# Side-chain choices for a minibinder against FKBP12

A loop tryptophan, with its broad ring and hydrogen-bonding nitrogen, is the most distinctive residue of this site on the peptidyl-prolyl cis-trans isomerase FKBP12. Facing it was an 83-residue helical minibinder. Every structure and binding outcome here was computed, not measured.

Target sequence: MGVEKQVIRPGNGPKPAPGQTVTVHCTGFGKDGDLSQKFWSTKDEGQKPFSFQIGKGAVIKGWDEGVIGMQIGEVARLRCSSDYAYGAGGFPAWGIQPNSVLDFEIEVLSVQ

Starting binder: SKFERKAKKLLKKIMKMVKELKKLLKDKKNIDKKKLAELRKEFDEEVEPEFEELEEKPGDNYGYGSQVSMARHQAANLLDALQ

Modelled complex:
């Protein structure tokens, strides 16, 4: 159903509330239909943590629903079905094919 | 839809820019300053205003809006890293 979470490292801070700004490190997997292949990361050269307003549709649905349950300091792997990610359109520029399941390894750095 | 067409057009522009910015970052010691200035101008004068227009209707399309937002973030960061 949409997004599955597996905790890698538990956090010990608060969880985000809808409308708050969350800052994360994230690495995305699922390039060319292969969940072991990275397509993008906030840790890539020249990149920085990503900030977004949670629960507002500013990001893919899998993040809105998956990150809301994560504490500050938590690292988790979120597995998003295609309809909770980029759907039938995919994201060809990143090598994400139509109807791709994607994994995101996310670390919550702060909530404001 | 009109939103989808605008989002796809902007996304293509940003990803081309990201590709060019990544090339510049590979040889940071010999950055083509003219090209960097052109990309920064395009980002400031075309990408950011077009992105603001799309943001006026957030949530209509999780996929396209998110792609543009993440791509813009990527480009902005690369521009900062090349300063």
């Amino acid at each position: 159903m949409g997004v599955e979470k597996q905790v890698i490292r538990p956090g010990n801070g608060p969880k985000p509330a809808p409308g708050q700004t969350v800052t994360v490190h994230c690495t995305g997997f699922g390039k060319d239909g292969d969940l072991s292949q990275k397509f993008w990361s906030t840790k890539d050269e020249g990149q920085k943590p990503f900030s977004f307003q949670i629960g507002k549709g500013a990001v893919i649905k899998g993040w809105d629903e998956g990150v809301i349950g994560m504490q500050i300091g938590e690292v988790a792997r979120l597995r998003c079905s295609s309809d909770y990610a980029y759907g039938a359109g995919g994201f060809p520029a990143w090598g994400i094919q139509p109807n791709s399941v994607l994994d995101f390894e996310i670390e919550v750095l702060s909530v404001q | 839809s009109k939103f989808e067409r605008k989002a796809k057009k902007l996304l293509k522009k940003i990803m081309k820019m990201v590709k060019e910015l990544k090339k510049l970052l590979k040889d940071k010691k010999n950055i083509d300053k003219k090209k960097l200035a052109e990309l920064r101008k395009e980002f400031d004068e075309e990408v950011e205003p077009e992105f603001e227009e799309l943001e006026e209707k957030p949530g209509d399309n999780y996929g396209y809006g998110s792609q543009v937002s993440m791509a813009r973030h990527q480009a902005a960061n690369l521009l900062d890293a090349l300063q």

Each mutant was made from, and compared with, the template, meaning the best design so far. All replacements were in the binder.

## 1. N77Q and L78H

In binder helix 3, Asn77 hydrogen-bonded to target Gln47 and lay against Gln47 and Lys48, while Leu78 grazed the same loop. Set against the template, the double mutant showed far inferior predicted binding. It could not be placed reliably on the target, and neither replacement could be blamed individually.

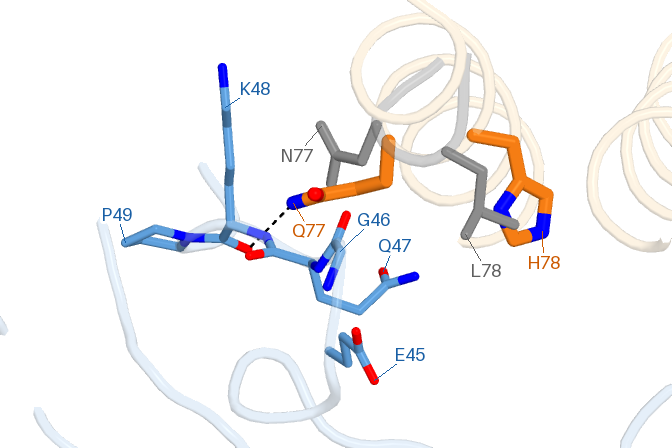
N77Q and L78H beside target Glu45 to Pro49, with old side chains gray, new ones orange and target residues blue. In every panel, a dashed line is a polar contact in that particular model; some don't hold up in repeat predictions, and the text doesn't count them.

## 2. N77S

Asn77, the partner of target Gln47 and Lys48, was shortened to serine. The short version was better predicted binding, and this mutant became the template. Ser77 lost the hydrogen bond but still touched both residues. Binder Met70 now reached target Phe50, and binder His73 leaned on target Lys48 and hydrogen-bonded to the Pro49 backbone. A smaller side chain probably let the helix settle closer.

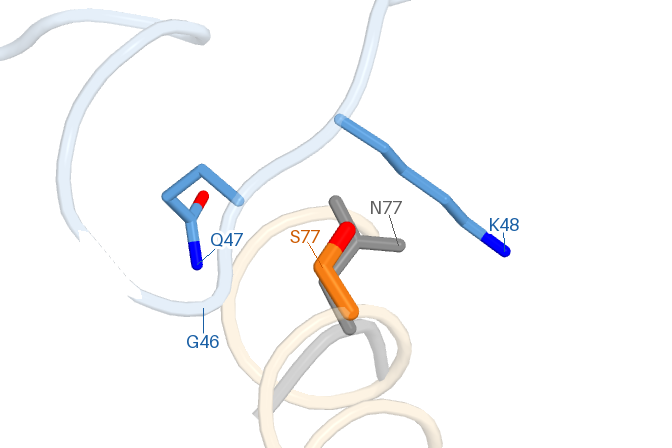
N77S beside target Gly46, Gln47 and Lys48.

## 3. S77T

Threonine added a methyl group where Ser77 met target Gln47 and Lys48. With it introduced, binding was predicted to weaken. Thr77 hydrogen-bonded to target Gln47 and the Gly46 backbone, but binder His73 lost its recent gains. The extra bulk may have cost more than the new bonds repaid.

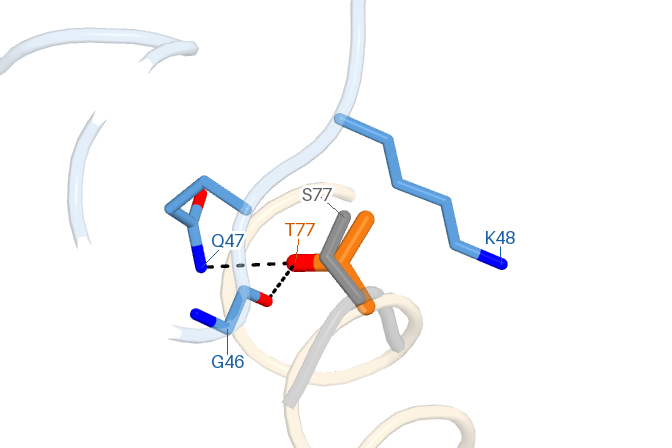
S77T with target Gly46, Gln47 and Lys48.

## 4. Y62A

Alanine replaced Tyr62, a helix 3 residue resting on target Lys61. Modelled binding stayed put, and so did the template. Ala62 made no lasting target contact, suggesting that the ring had contributed little.

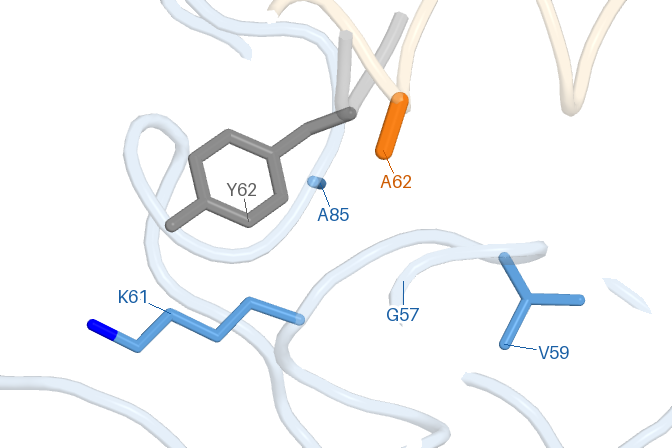
Y62A near target Gly57, Val59, Lys61 and Ala85.

## 5. Y62P

The same tyrosine, next to target Lys61, became proline. Introducing it left predicted binding essentially unchanged. Pro62 touched target Gly57, and binder Asp80 moved against target Lys48. Proline often disrupts helices but was perhaps tolerated so near the start of this one.

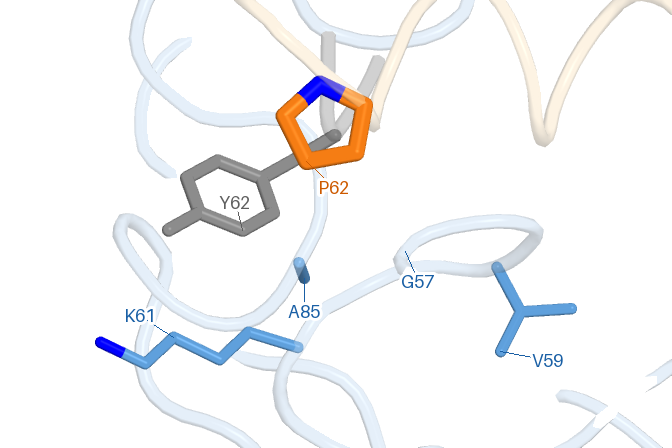
Y62P near target Gly57, Val59, Lys61 and Ala85.

## 6. S77Q

Ser77, against target Gln47 and Lys48, was lengthened to glutamine. The mutant was predicted to engage the target far less strongly than the template did, and no dependable bound arrangement emerged. Glutamine alone could thus account for the first mutant's result, plausibly by crowding the target loop.

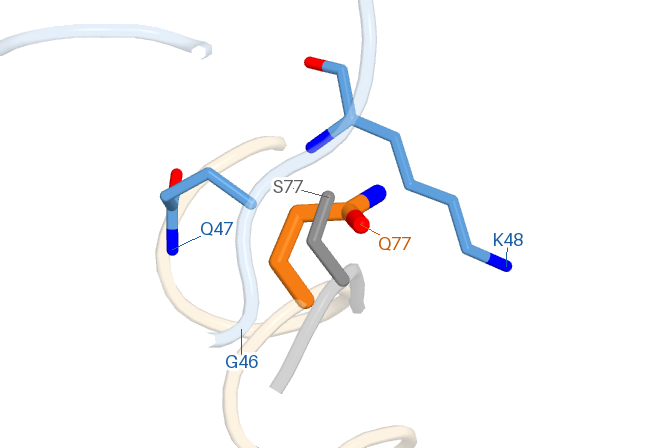
S77Q beside target Gly46, Gln47 and Lys48.

## 7. G65F

Gly65 in helix 3, which only brushed target Ala58, became phenylalanine. Against the template, its computed binding was indistinguishable, and it was not kept. The ring lay on Ala58 and binder Lys28 formed a salt bridge with target Glu45, but binder His73 lost its bond to the target's Pro49 backbone. The gains and the loss may have cancelled.

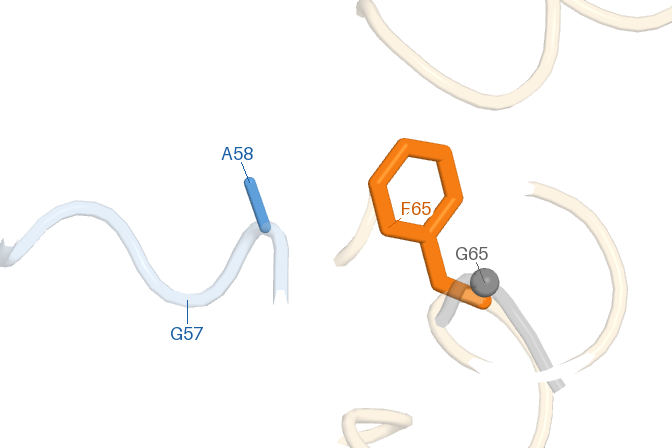
G65F beside target Gly57 and Ala58.

## 8. M70V

Valine replaced Met70, which projected from helix 3 among target Trp40, Phe50 and Trp94. In short, no change in binding was expected, and methionine stayed. Val70 reached all three rings, so a shorter nonpolar side chain apparently sufficed for this aromatic pocket.

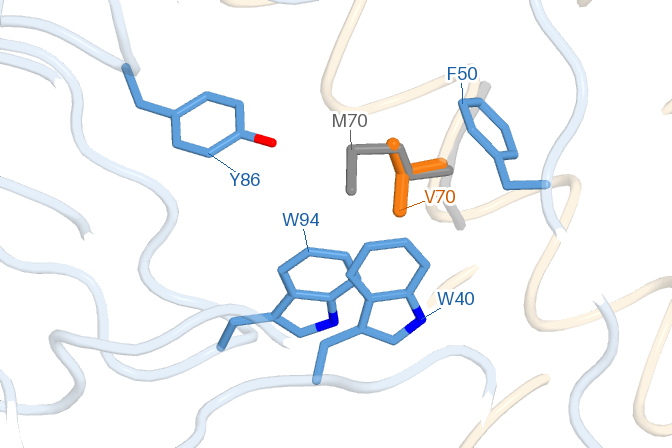
M70V among target Trp40, Phe50, Tyr86 and Trp94.

## 9. L25R

Leu25 in helix 1, lying against target Glu45, became arginine. With this replacement, modelled binding weakened. Arg25 kept the contact and hydrogen-bonded to the Glu45 backbone, but formed no salt bridge despite the opposite charges. Binder Leu78 lost its packing against target Gly46, hinting that the long side chain disturbed the neighboring fit.

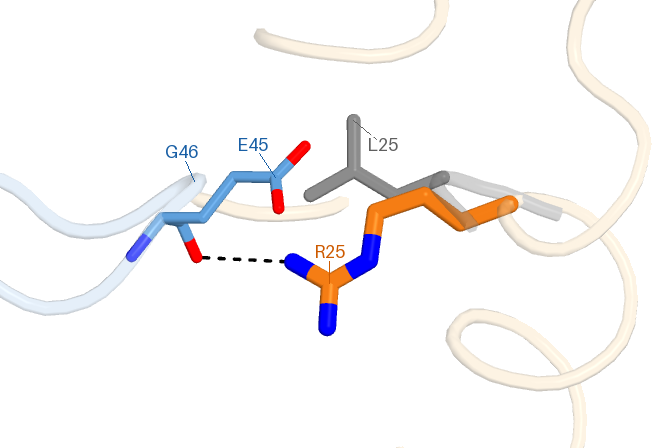
L25R beside target Glu45 and Gly46.

## 10. L11M

Methionine replaced Leu11, a helix 1 residue touching target Phe91. Predicted binding held steady, and leucine was retained. Met11 met the same ring, which probably accepted either nonpolar side chain because their sizes are similar.

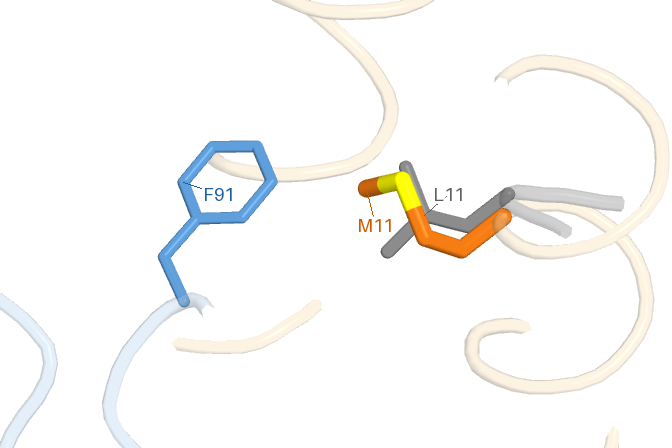
L11M beside target Phe91.

## 11. Y62A and A71T

Tyr62, on target Lys61, became alanine, while Ala71, a helix 3 residue without a consistent target contact, became threonine. Introducing both improved predicted binding and gave a new template. Ala62 touched target Tyr86, and Thr71 skimmed target Phe91 and Trp94. Binder Met15 gained contact with Trp94 and binder Asp80 with target Lys48, although binder Gln74 lost its hydrogen bond to Trp94. Since Y62A alone had been neutral, threonine likely mattered, by itself or through the pairing.

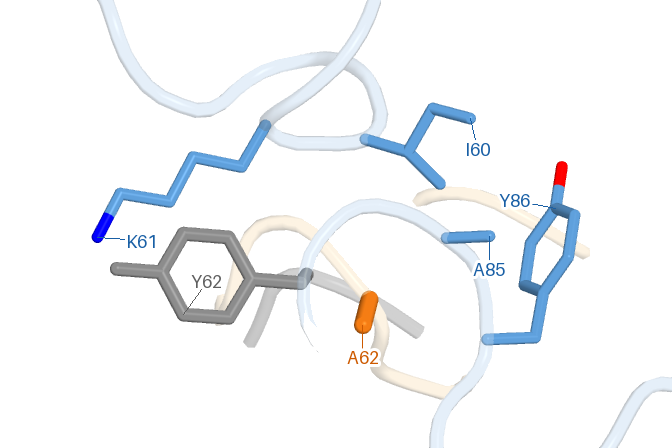
Y62A near target Ile60, Lys61, Ala85 and Tyr86.

## 12. G63A

Gly63 in helix 3, which had no regular partner on the target, became alanine. In the model, this mutant engaged the target more strongly than the template did, and took its place. The added methyl group lay against target Tyr86. It may both have covered nonpolar surface and steadied the helix, since alanine favors helices more than glycine does.

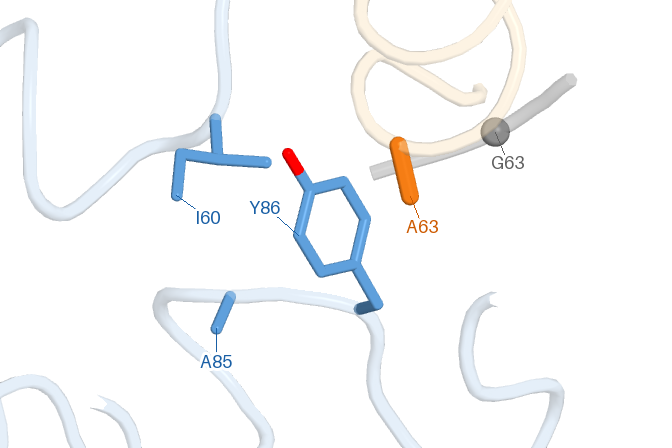
G63A near target Ile60, Ala85 and Tyr86.

## 13. L78Y

Tyrosine replaced Leu78, which touched target Gly46 and shared a backbone hydrogen bond with it. Mutant and template proved indistinguishable in predicted binding. Tyr78 covered target Gly46 and Gln47 but lacked the backbone bond, possibly an even trade.

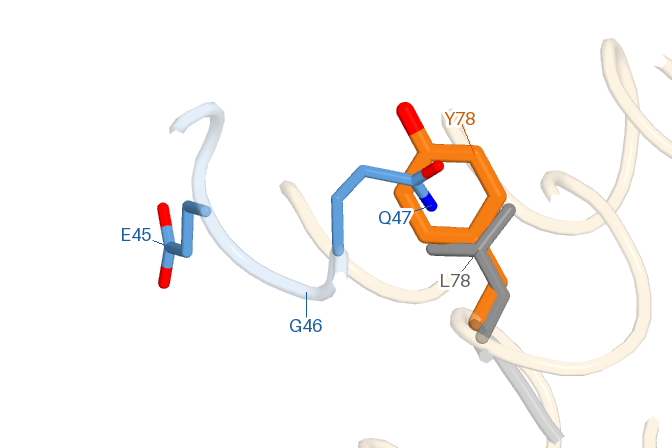
L78Y beside target Glu45, Gly46 and Gln47.

## 14. L78V

Leu78, still against target Gly46, was shortened to valine. The prediction, briefly, was no change in binding. Val78 kept only the backbone bond. Binder Met15, Asp80 and Ala81 lost packing contacts, while binder Gln74 gained one with target Trp94. Side-chain size seemed to matter little here, and leucine stayed.

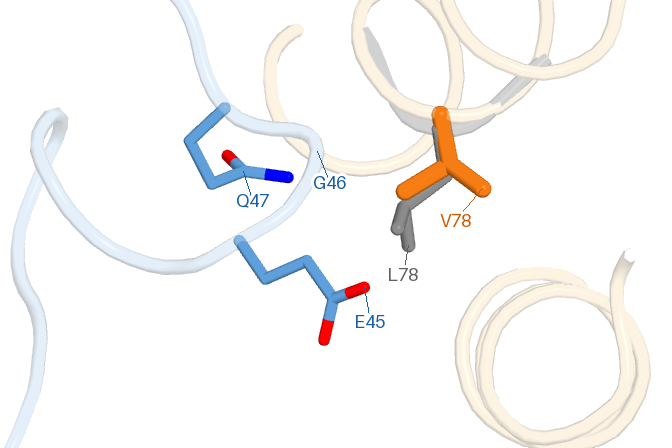
L78V beside target Glu45, Gly46 and Gln47.

## 15. M70Q

Met70, among target Trp40, Phe50 and Trp94, became the similarly sized glutamine. Predicted binding went down sharply, leaving no trustworthy complex to inspect. Because valine had been tolerated, polarity was the likely cause: an amide buried among these rings would give up water without finding good hydrogen-bond partners.

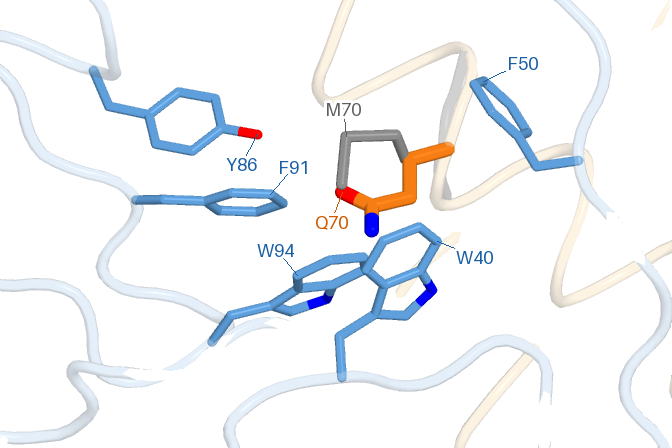
M70Q superimposed on the template's bound position, with target Trp40, Phe50, Tyr86, Phe91 and Trp94.

## 16. L25V and A62T

Leu25, against target Glu45, became valine, and Ala62, now only grazing target Gly57, Val59 and Ile60, became threonine. With both introduced, binding was expected to weaken. Val25 scarcely reached Glu45, Thr62 touched Gly57, and binder Ser66 gained a hydrogen bond to target Tyr86. The looser fit at position 25 was a plausible cause, but neither replacement was tested alone.

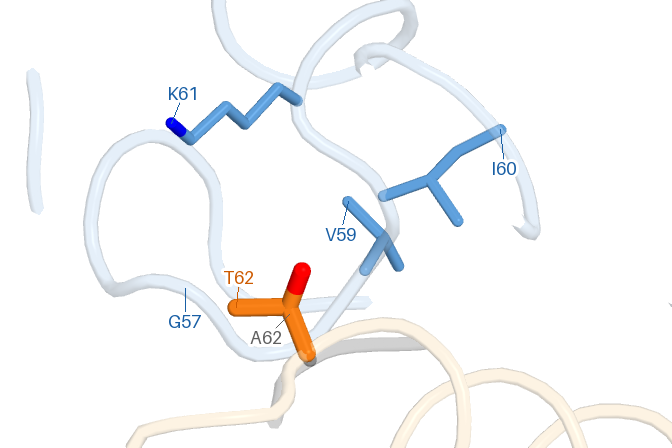
A62T near target Gly57, Val59, Ile60 and Lys61.

## 17. G65F

Phenylalanine again replaced Gly65, which lay just within reach of target Ala58. Set against the current template, the mutant had superior predicted binding and was carried forward. Phe65 rested on Ala58 as in mutant 7, so that contact did not explain the difference. This time no contact was lost elsewhere, and the intervening replacements at binder positions 62, 63 and 71 may have helped accommodate the ring.

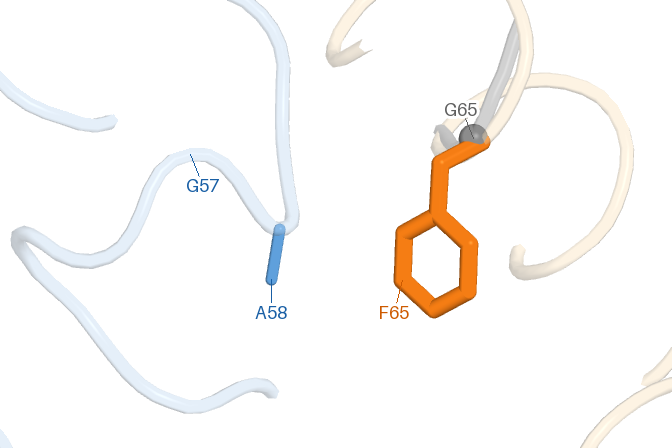
G65F with target Gly57 and Ala58.

## 18. P58K

Pro58, in a binder loop that lightly touched target Lys56 and Gly57, became lysine. The short version was better computed binding, and the replacement was kept. Lys58 lay along target Gly57 and Ala58 without a salt bridge, so the benefit probably came from its long hydrocarbon stem or a less constrained loop.

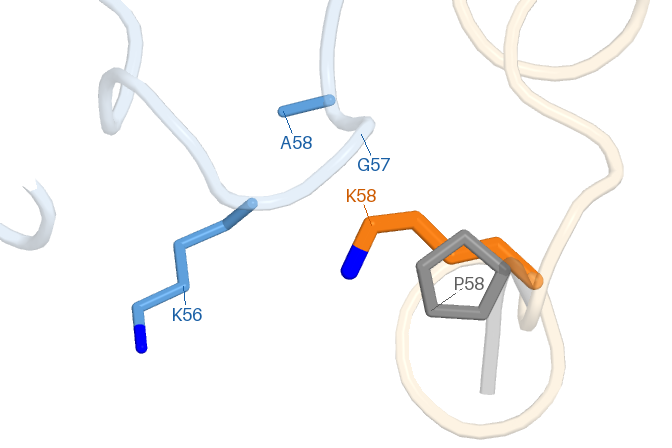
P58K beside target Lys56, Gly57 and Ala58.

## The best design

Mutant 18 was the best overall, with far better predicted binding than the start and a confidently modelled interface. It carried P58K, Y62A, G63A, G65F, A71T and N77S.

Final binder: SKFERKAKKLLKKIMKMVKELKKLLKDKKNIDKKKLAELRKEFDEEVEPEFEELEEKKGDNAAYFSQVSMTRHQAASLLDALQ

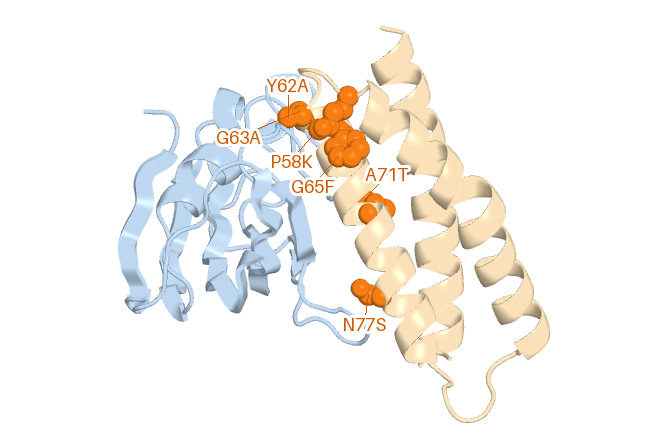
The final complex, with the target pale blue, the binder pale orange and side chains that differ from the start as orange spheres.

## What this target wanted

The predictions favored an interface carried by binder helix 3, with a nonpolar residue at position 70, methionine or valine, among target Trp40, Phe50 and Trp94. Nearby in the final model, binder Thr71 hydrogen-bonded to Trp94, while binder Gln67, His73 and Leu78 bonded to the target's backbone. Binder Leu11 and Met15 covered target Phe91 and Trp94, and salt bridges joined binder Lys28 and Asp80 to target Glu45 and Lys48.

At binder position 77, small serine was preferred even to residues that made hydrogen bonds of their own. The predictions also favored alanine at 63, lysine at 58, leucine at 25 and, once other helix 3 positions had changed, phenylalanine at 65. Positions 62 and 78 tolerated several side chains. The choices to avoid, by the same predictions, were extra bulk at 77, a polar amide at 70 and arginine at 25.